The target was an ATP-binding protein from Streptomyces.

Target sequence: MPEMDIAEQVRTLLTTRFGVDPVSVTADATLRKLGVDSLALEELRLLIEDGLEVDLEDAELTPRNSFGQLLAAVHSAAA

Starting antibody Fv, numbered sequentially along each chain, with H: marking heavy-chain residues, L: light-chain residues and no prefix the target's: VH: EVQLVESGGGLVQPGGSLRLSCAASGFDFSKKNMNWVRQAPGKGLEWVGFIRRESLGSTTEYSTSVKGRFTISRDNSKNTLYLQMNSLRAEDTAVYYCARQETLGSLEFWGQGTLVTVSS VL: DIQMTQSPSSLSASVGDRVTITCRASSSVAWVHWYQQKPGKAPKLLIYDASNLQSGVPSRFSGSGSGTDYTLTISSLQPEDFATYYCQQGWSYPRTFGQGTKLEIK

Modelled complex:
Amino acid sequence: MPEMDIAEQVRTLLTTRFGVDPVSVTADATLRKLGVDSLALEELRLLIEDGLEVDLEDAELTPRNSFGQLLAAVHSAAA
Amino acid sequence: EVQLVESGGGLVQPGGSLRLSCAASGFDFSKKNMNWVRQAPGKGLEWVGFIRRESLGSTTEYSTSVKGRFTISRDNSKNTLYLQMNSLRAEDTAVYYCARQETLGSLEFWGQGTLVTVSS
Amino acid sequence: DIQMTQSPSSLSASVGDRVTITCRASSSVAWVHWYQQKPGKAPKLLIYDASNLQSGVPSRFSGSGSGTDYTLTISSLQPEDFATYYCQQGWSYPRTFGQGTKLEIK
């Protein structure tokens, strides 16, 4: 498979599945501020793991983490 | 070379049971989500379900048409995917394919299929 | 469940024709893929994630779309392209295929 744009795929999940306003998805926005609570984050994690074929099990992500921190975790797991 | 080979198809009566196997080779089986897809004769493709890779606890998802009757399992030491089909119905008659999941839920590698016929 | 509805269900075309097949999702999706299937064979992945050409697939195949509306286009039909085509969404569980479009020689 050609290399995919992880940031764009995660942004698409947030905007399309979780109804997040695209303008709000900035690197420093926390997941909680985007409306992603603990339950939503668990669903988001599974969708990322299933779709992007990465393992986020060891990533210590909470709703207090930013979108940028989420992307960093996904990039690290994809490496 | 990735290879997937289904087996275990055959004729079974309504209400019966059958177990299908999919032998995998040419890749690290334990690291891949594996899918079952079926196709009734002369009809389209229907996703049956999948089983997640070992690192995700080998959890499963099913189509609504088979949930509660079919069970997907895997034996990573034997590189084998299974489909246990119980309470079979005429509408379960199909060729059953196993397929390896690729990125974004796409399915690049498929077996040749095995035919299941449910008939009185 | 997200239903994928293909149009047309079948069509006849001549070698060299431009062919467009559409797939409509019952609600907004991403991760839409296209498959070709010939009689007696397993499906073959052509396009993944709407527009990405799978390795080894001829460049006359292309895909586009987003949200609910997706298309597969064959720019100049060849004899080996007569087959049945399916769209599939990998976005939501259960994963679902379109009902298929049979492309026949005129």
């Amino acid at each position: 498979m050609p290399e995919m744009d992880i940031a764009e795929q995660v942004r698409t999940l947030l905007t399309t599945r979780f109804g997040v306003d695209p303008v709000s998805v900035t690197a420093d926005a926390t997941l909680r501020k985007l409306g992603v609570d603990s339950l939503a984050l668990e669903e988001l994690r599974l969708l990322i793991e299933d779709g992007l074929e990465v393992d986020l099990e060891d990533a210590e992500l909470t709703p207090r983490n930013s979108f940028g921190q989420l992307l960093a975790a996904v990039h690290s797991a994809a490496a | 070379e990735v290879q997937l080979v289904e087996s275990g198809g055959g004729l079974v009566q309504p209400g019966g049971s059958l177990r299908l196997s999919c032998a995998a080779s040419g890749f690290d089986f334990s690291k891949k989500n594996m899918n079952w897809v079926r196709q009734a004769p002369g009809k389209g493709l229907e996703w049956v379900g999948f089983i997640r890779r070992e690192s995700l606890g080998s959890t499963t998802e099913y189509s609504t048409s088979v949930k509660g009757r079919f069970t997907i399992s895997r034996d990573n030491s034997k590189n084998t995917l299974y489909l246990q089909m119980n309470s079979l119905r005429a509408e379960d008659t199909a060729v059953y394919y196993c397929a390896r999941q690729e990125t974004l839920g796409s399915l690049e590698f498929w077996g040749q299929g095995t035919l299941v016929t449910v008939s009185s | 469940d997200i239903q994928m509805t293909q149009s047309p269900s079948s069509l006849s075309a001549s070698v060299g024709d431009r062919v467009t097949i559409t797939c409509r999702a019952s609600s907004s999706v991403a991760w839409v893929h296209w498959y070709q299937q010939k009689p007696g064979k397993a499906p073959k992945l052509l396009i993944y994630d709407a527009s990405n050409l799978q390795s080894g697939v001829p460049s006359r195949f292309s895909g586009s779309g987003s949200g609910t509306d997706y298309t597969l286009t064959i720019s100049s039909l060849q004899p080996e392209d007569f087959a049945t085509y399916y769209c599939q969404q990998g976005w939501s569980y259960p994963r679902t295929f379109g009902q298929g479009t049979k492309l026949e020689i005129k």

Every structure and every effect described here came from a computer prediction of the interface, not from measurement.

## Position H:53

The first candidate changed H:arginine 53 to glutamine, and it ranked far lower than the starting design. From CDR-H2, the arginine had formed a salt bridge with Asp55, rested against Glu53 and hydrogen-bonded to the backbone of Glu49 and Val54. With glutamine, the antibody could not be placed reliably on the target. Glutamine is shorter and uncharged, so it probably could not hold this acidic stretch together as arginine had. The starting design remained the current lead.

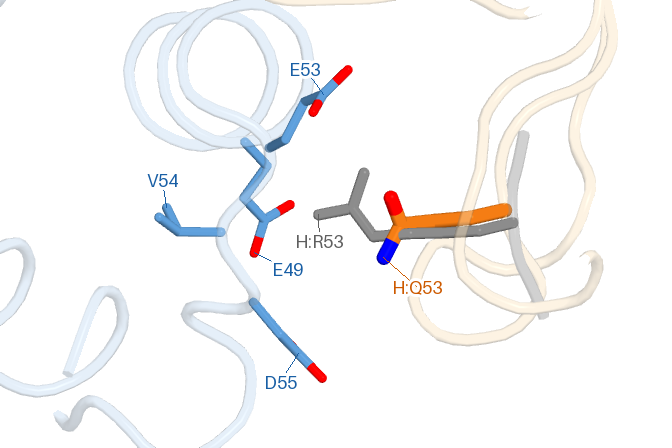
H:arginine 53 to glutamine beside Glu49, Glu53, Val54 and Asp55, with the old side chain gray, the new one orange and the target's residues blue. Dashes in these pictures mark polar contacts in a single prediction; the discussion ignores those that don't recur across predictions.

## Position H:103

Changing H:threonine 103 to leucine, in CDR-H3, made predicted binding stronger. The threonine had touched Met4 and hydrogen-bonded to the Gly51 backbone, while its own backbone bonded to Glu53. Leucine gave up those bonds but lay against Met4, Leu52 and Glu53. The likely explanation was that a larger nonpolar side chain suited the greasy surface of Met4 and Leu52. This candidate became the current lead.

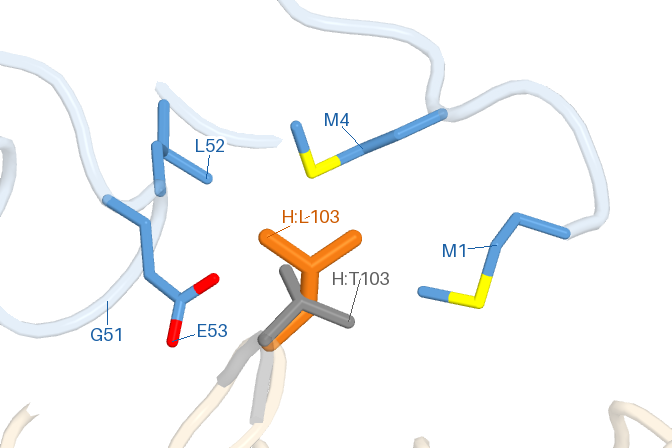
H:threonine 103 to leucine, with Met1, Met4, Gly51, Leu52 and Glu53.

## Position L:31

In CDR-L1, L:tryptophan 31 to valine was predicted to be very harmful. The tryptophan had done two jobs, covering Leu13 and Gly51 and hydrogen-bonding to Gln9. The valine candidate yielded no trustworthy arrangement of the complex. Glycine leaves room for a broad ring to lie close to a helix, and valine presumably could neither fill that space nor supply the hydrogen bond. Tryptophan stayed.

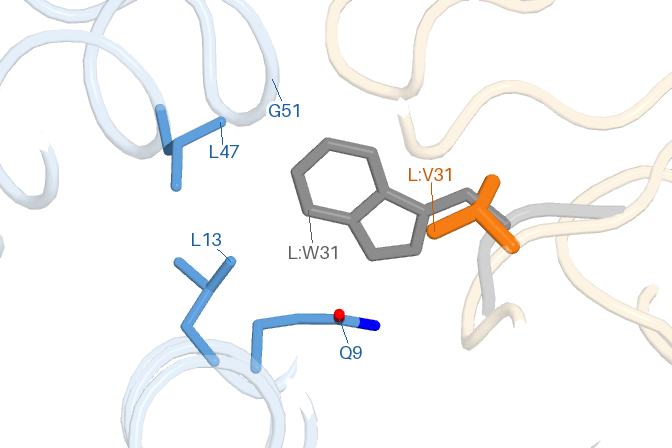
L:tryptophan 31 to valine, laid onto the earlier design's pose, with Gln9, Leu13, Leu47 and Gly51.

## Position H:55

The mutation of H:serine 55 to threonine left predicted binding essentially unchanged. At this CDR-H2 position, both residues hydrogen-bonded to Asp55 of the target. The hydroxyl they share seemed to be the useful part, with threonine's extra methyl adding little. The current lead kept its serine.

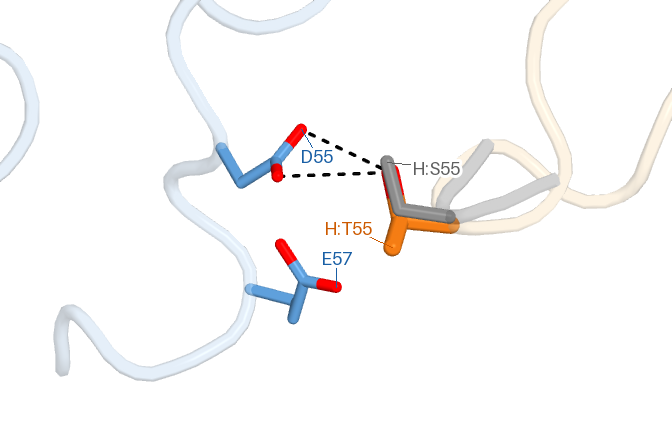
H:serine 55 to threonine, with the target's Asp55 and Glu57.

## Position H:33

With H:asparagine 33 to serine, in CDR-H1, the candidate ranked higher. The asparagine had only grazed Asp50, and the serine made no lasting contact with the target. Elsewhere, H:Leu103 now reached Met1. A smaller residue may have let the neighboring loops settle more favorably, although the contacts did not establish a cause. Serine was carried forward in the current lead.

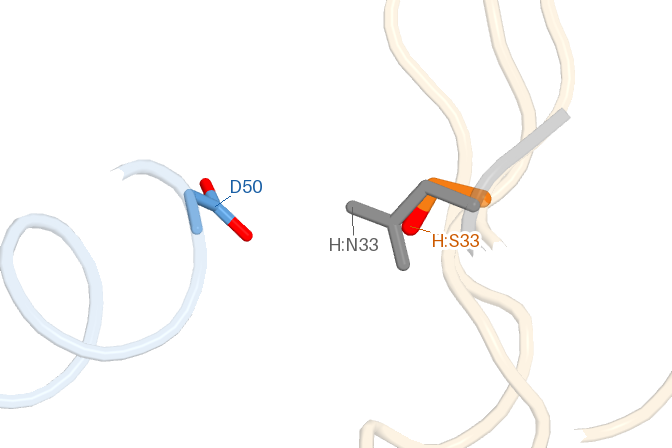
H:asparagine 33 to serine, with Asp50.

## Position H:52

Predicted binding was far weaker after H:arginine 52 to aspartate. This CDR-H2 arginine had lain against Leu46 and Asp50 and formed a salt bridge with the latter. Once it was replaced, the prediction no longer settled on a dependable complex. Aspartate probably put a negative charge near Asp50 while also removing the long side chain that reached Leu46. The mutation was dropped.

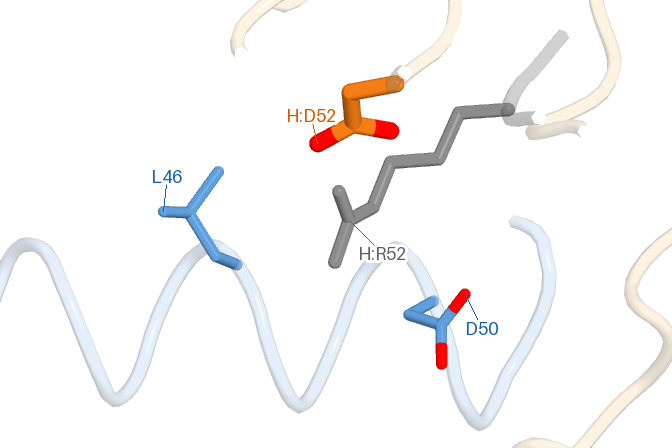
H:arginine 52 to aspartate, with Leu46 and Asp50.

## Position H:102

The next candidate carried H:glutamate 102 to tyrosine, in CDR-H3, and ranked lower. Both residues only brushed Glu53, but the contacts around that target residue shifted. H:Lys32 lost its salt bridge to Glu53, while H:Arg53 gained one and H:Gln101 gained a hydrogen bond to it. Removing a negative charge near an acidic residue might have been expected to help. The rearrangement may have cost more than it returned, and glutamate was retained.

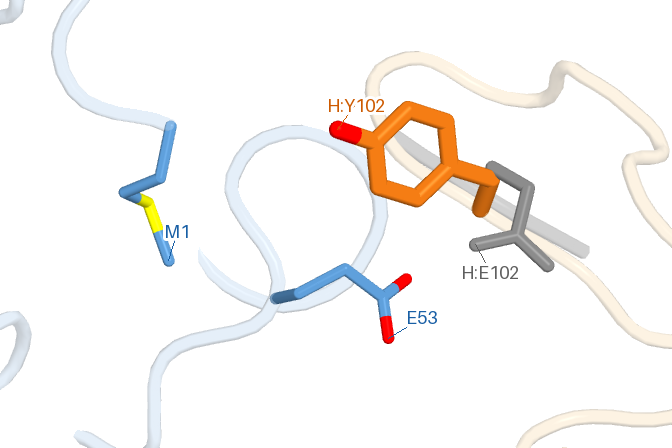
H:glutamate 102 to tyrosine, with Met1 and Glu53.

## Position L:91

In CDR-L3, L:tryptophan 91 to phenylalanine was predicted to be helpful. Tryptophan had spread over Thr12, Leu13, Thr16 and Arg17, with a hydrogen bond from its backbone to Arg17. Phenylalanine kept the contacts with Leu13, Thr16 and Arg17, but lost both Thr12 and the bond. The smaller ring may have fitted this helix face more comfortably, though the contacts alone did not explain the gain. The candidate took over as the current lead.

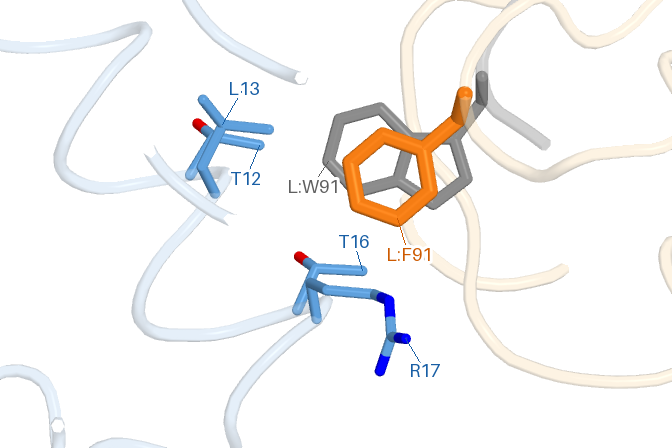
L:tryptophan 91 to phenylalanine, with Thr12, Leu13, Thr16 and Arg17.

## Position L:92

Next door, L:serine 92 to asparagine was predicted to be harmless, with no clear benefit. Serine had made no persistent contact, whereas asparagine hydrogen-bonded to Arg17. An exposed polar group already bonds well to water, which may be why the new bond counted for so little. The current lead was unchanged.

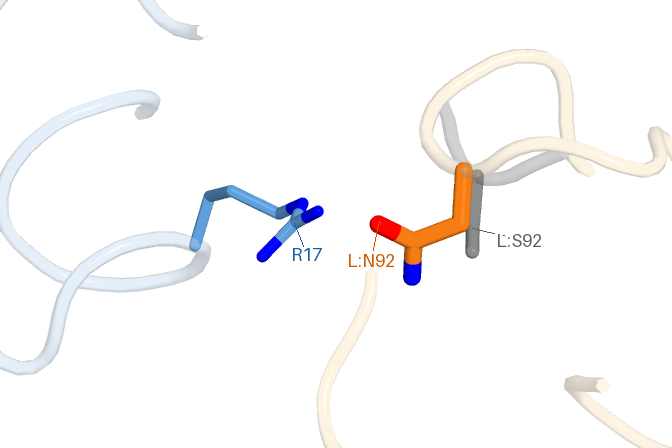
L:serine 92 to asparagine, with Arg17.

## Position L:49

Changing L:aspartate 49 to phenylalanine, in CDR-L2, weakened predicted binding. The aspartate's hydrogen bond to Gln9 gave way to simple contact between the ring and that residue. The neighboring framework residue L:Tyr48 also lost touch with Pro2. Gln9 appeared to prefer a polar partner here, and the bulky ring may have disturbed the fit next door. Aspartate stayed in place.

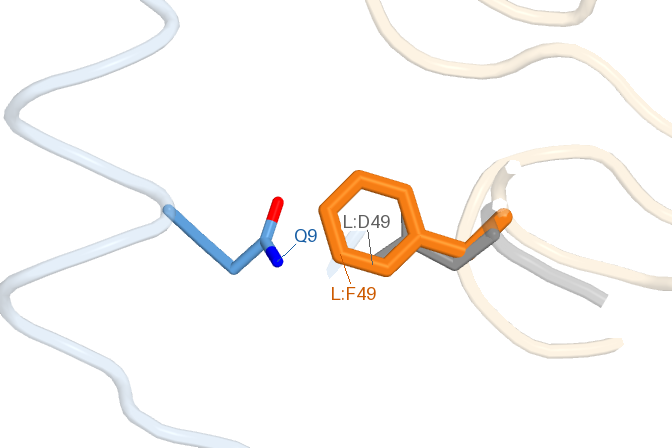
L:aspartate 49 to phenylalanine, with Gln9.

## Position L:31 again

The mutation of L:tryptophan 31 to valine came up again, now in the current lead, and ranked far lower. Tryptophan had still been bonding to Gln9 and covering Leu13 and Gly51, and valine once more left the antibody's placement uncertain. The mutations adopted in the meantime had apparently not reduced the dependence on this ring, so it was kept.

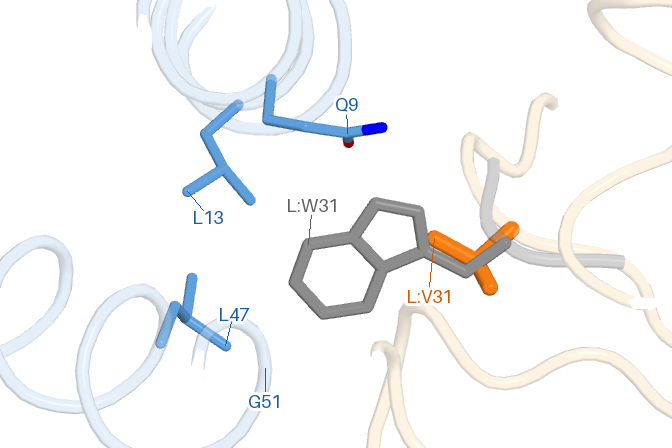
L:tryptophan 31 to valine, laid onto the earlier design's pose, with Gln9, Leu13, Leu47 and Gly51.

## Position H:50

In CDR-H2, H:phenylalanine 50 to leucine was predicted to be harmful. Phenylalanine had made only glancing contact with the target's Asp50, and leucine had no consistent partner on the target. Asp50 gained a hydrogen bond from H:Gln101 and a salt bridge with L:Arg95, but H:Arg52 no longer nestled against it, and L:Tyr48 lost Pro2. The ring may therefore have served mainly to hold its neighbors in position. The current lead kept it.

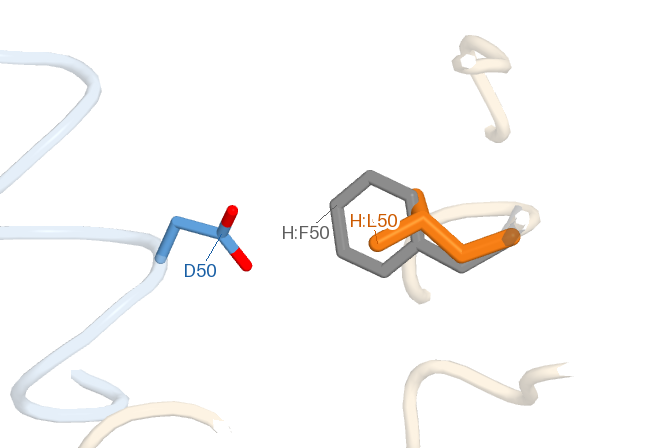
H:phenylalanine 50 to leucine, with the target's Asp50.

## Position H:103 again

A candidate with H:leucine 103 to methionine ranked about level with the current lead. Methionine preserved the contacts with Met4, Leu52 and Glu53, though not the one with Met1. Taken with the earlier gain over threonine, this suggested that the site favored a fairly large nonpolar side chain without demanding one exact shape. Leucine remained.

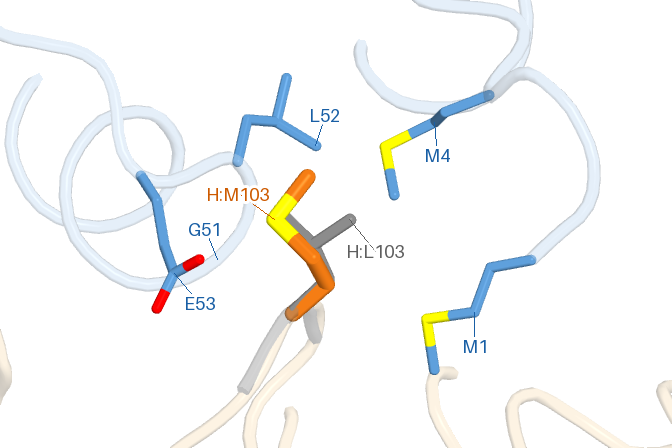
H:leucine 103 to methionine, with Met1, Met4, Gly51, Leu52 and Glu53.

## Position H:106

Predicted binding hardly moved with H:serine 106 to phenylalanine, in CDR-H3. The serine had not engaged the target in any sustained way, while the new ring reached Pro2, as did H:Leu103. However, H:Gln101 lost its hydrogen bond to the Asp50 backbone, and H:Leu104 lost contact with Met4. The gains and losses seemed to cancel, and the mutation was not adopted.

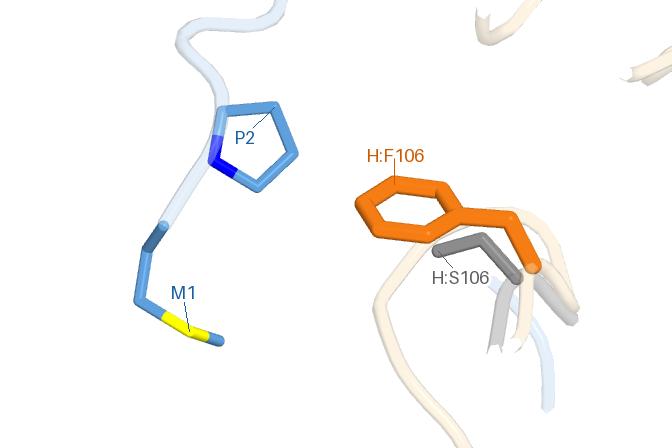
H:serine 106 to phenylalanine, with Met1 and Pro2.

## Position H:53 again

After H:arginine 53 to asparagine, the candidate ranked lower. Asparagine maintained none of arginine's contacts with Glu49, Glu53, Val54 and Asp55, and nearby H:Ser55 lost its hydrogen bond to Asp55 as well. Neither neutral amide tried here had replaced arginine, which pointed to a need for its reach, its charge or both. Arginine was retained.

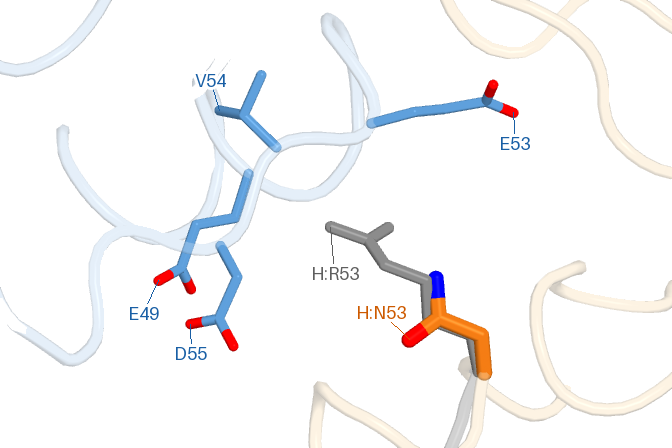
H:arginine 53 to asparagine, with Glu49, Glu53, Val54 and Asp55.

## The resulting design

The best design overall carried three mutations: H:threonine 103 to leucine, H:asparagine 33 to serine and L:tryptophan 91 to phenylalanine. It ranked far higher than the starting design, and its interface was predicted with confidence.

Final sequence: VH: EVQLVESGGGLVQPGGSLRLSCAASGFDFSKKSMNWVRQAPGKGLEWVGFIRRESLGSTTEYSTSVKGRFTISRDNSKNTLYLQMNSLRAEDTAVYYCARQELLGSLEFWGQGTLVTVSS VL: DIQMTQSPSSLSASVGDRVTITCRASSSVAWVHWYQQKPGKAPKLLIYDASNLQSGVPSRFSGSGSGTDYTLTISSLQPEDFATYYCQQGFSYPRTFGQGTKLEIK

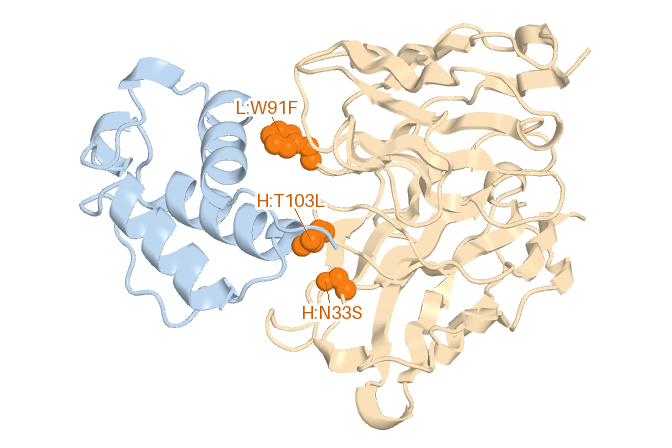
The whole final complex, with the target pale blue, the binder pale orange and the side chains that differ from the start as orange spheres.

## What the target wanted

The predictions favored long, positively charged side chains against the acidic stretch from Glu49 to Asp55. H:Arg52 paired with Asp50 and H:Arg53 with Asp55, supported by H:Lys32 at Glu53. Either serine or threonine at H:55 supplied a hydroxyl for Asp55.

On the less polar surfaces, they favored a side chain sized to each site: tryptophan at L:31 over Leu13 and Gly51, phenylalanine at L:91 against Leu13, Thr16 and Arg17, and leucine or methionine at H:103 beside Met4 and Leu52. Gln9 was served by hydrogen bonds from L:Trp31 and L:Asp49. Among residues with little direct contact, the predictions preferred serine at H:33, phenylalanine at H:50 and glutamate at H:102.

The changes to avoid were reversing the charge at H:52, putting a neutral amide at H:53, shrinking L:31 to valine, and placing an aromatic ring at L:49 or H:102. Extra contacts at L:92 and H:106 brought no predicted gain, so a new contact was not in itself a sign of a better design.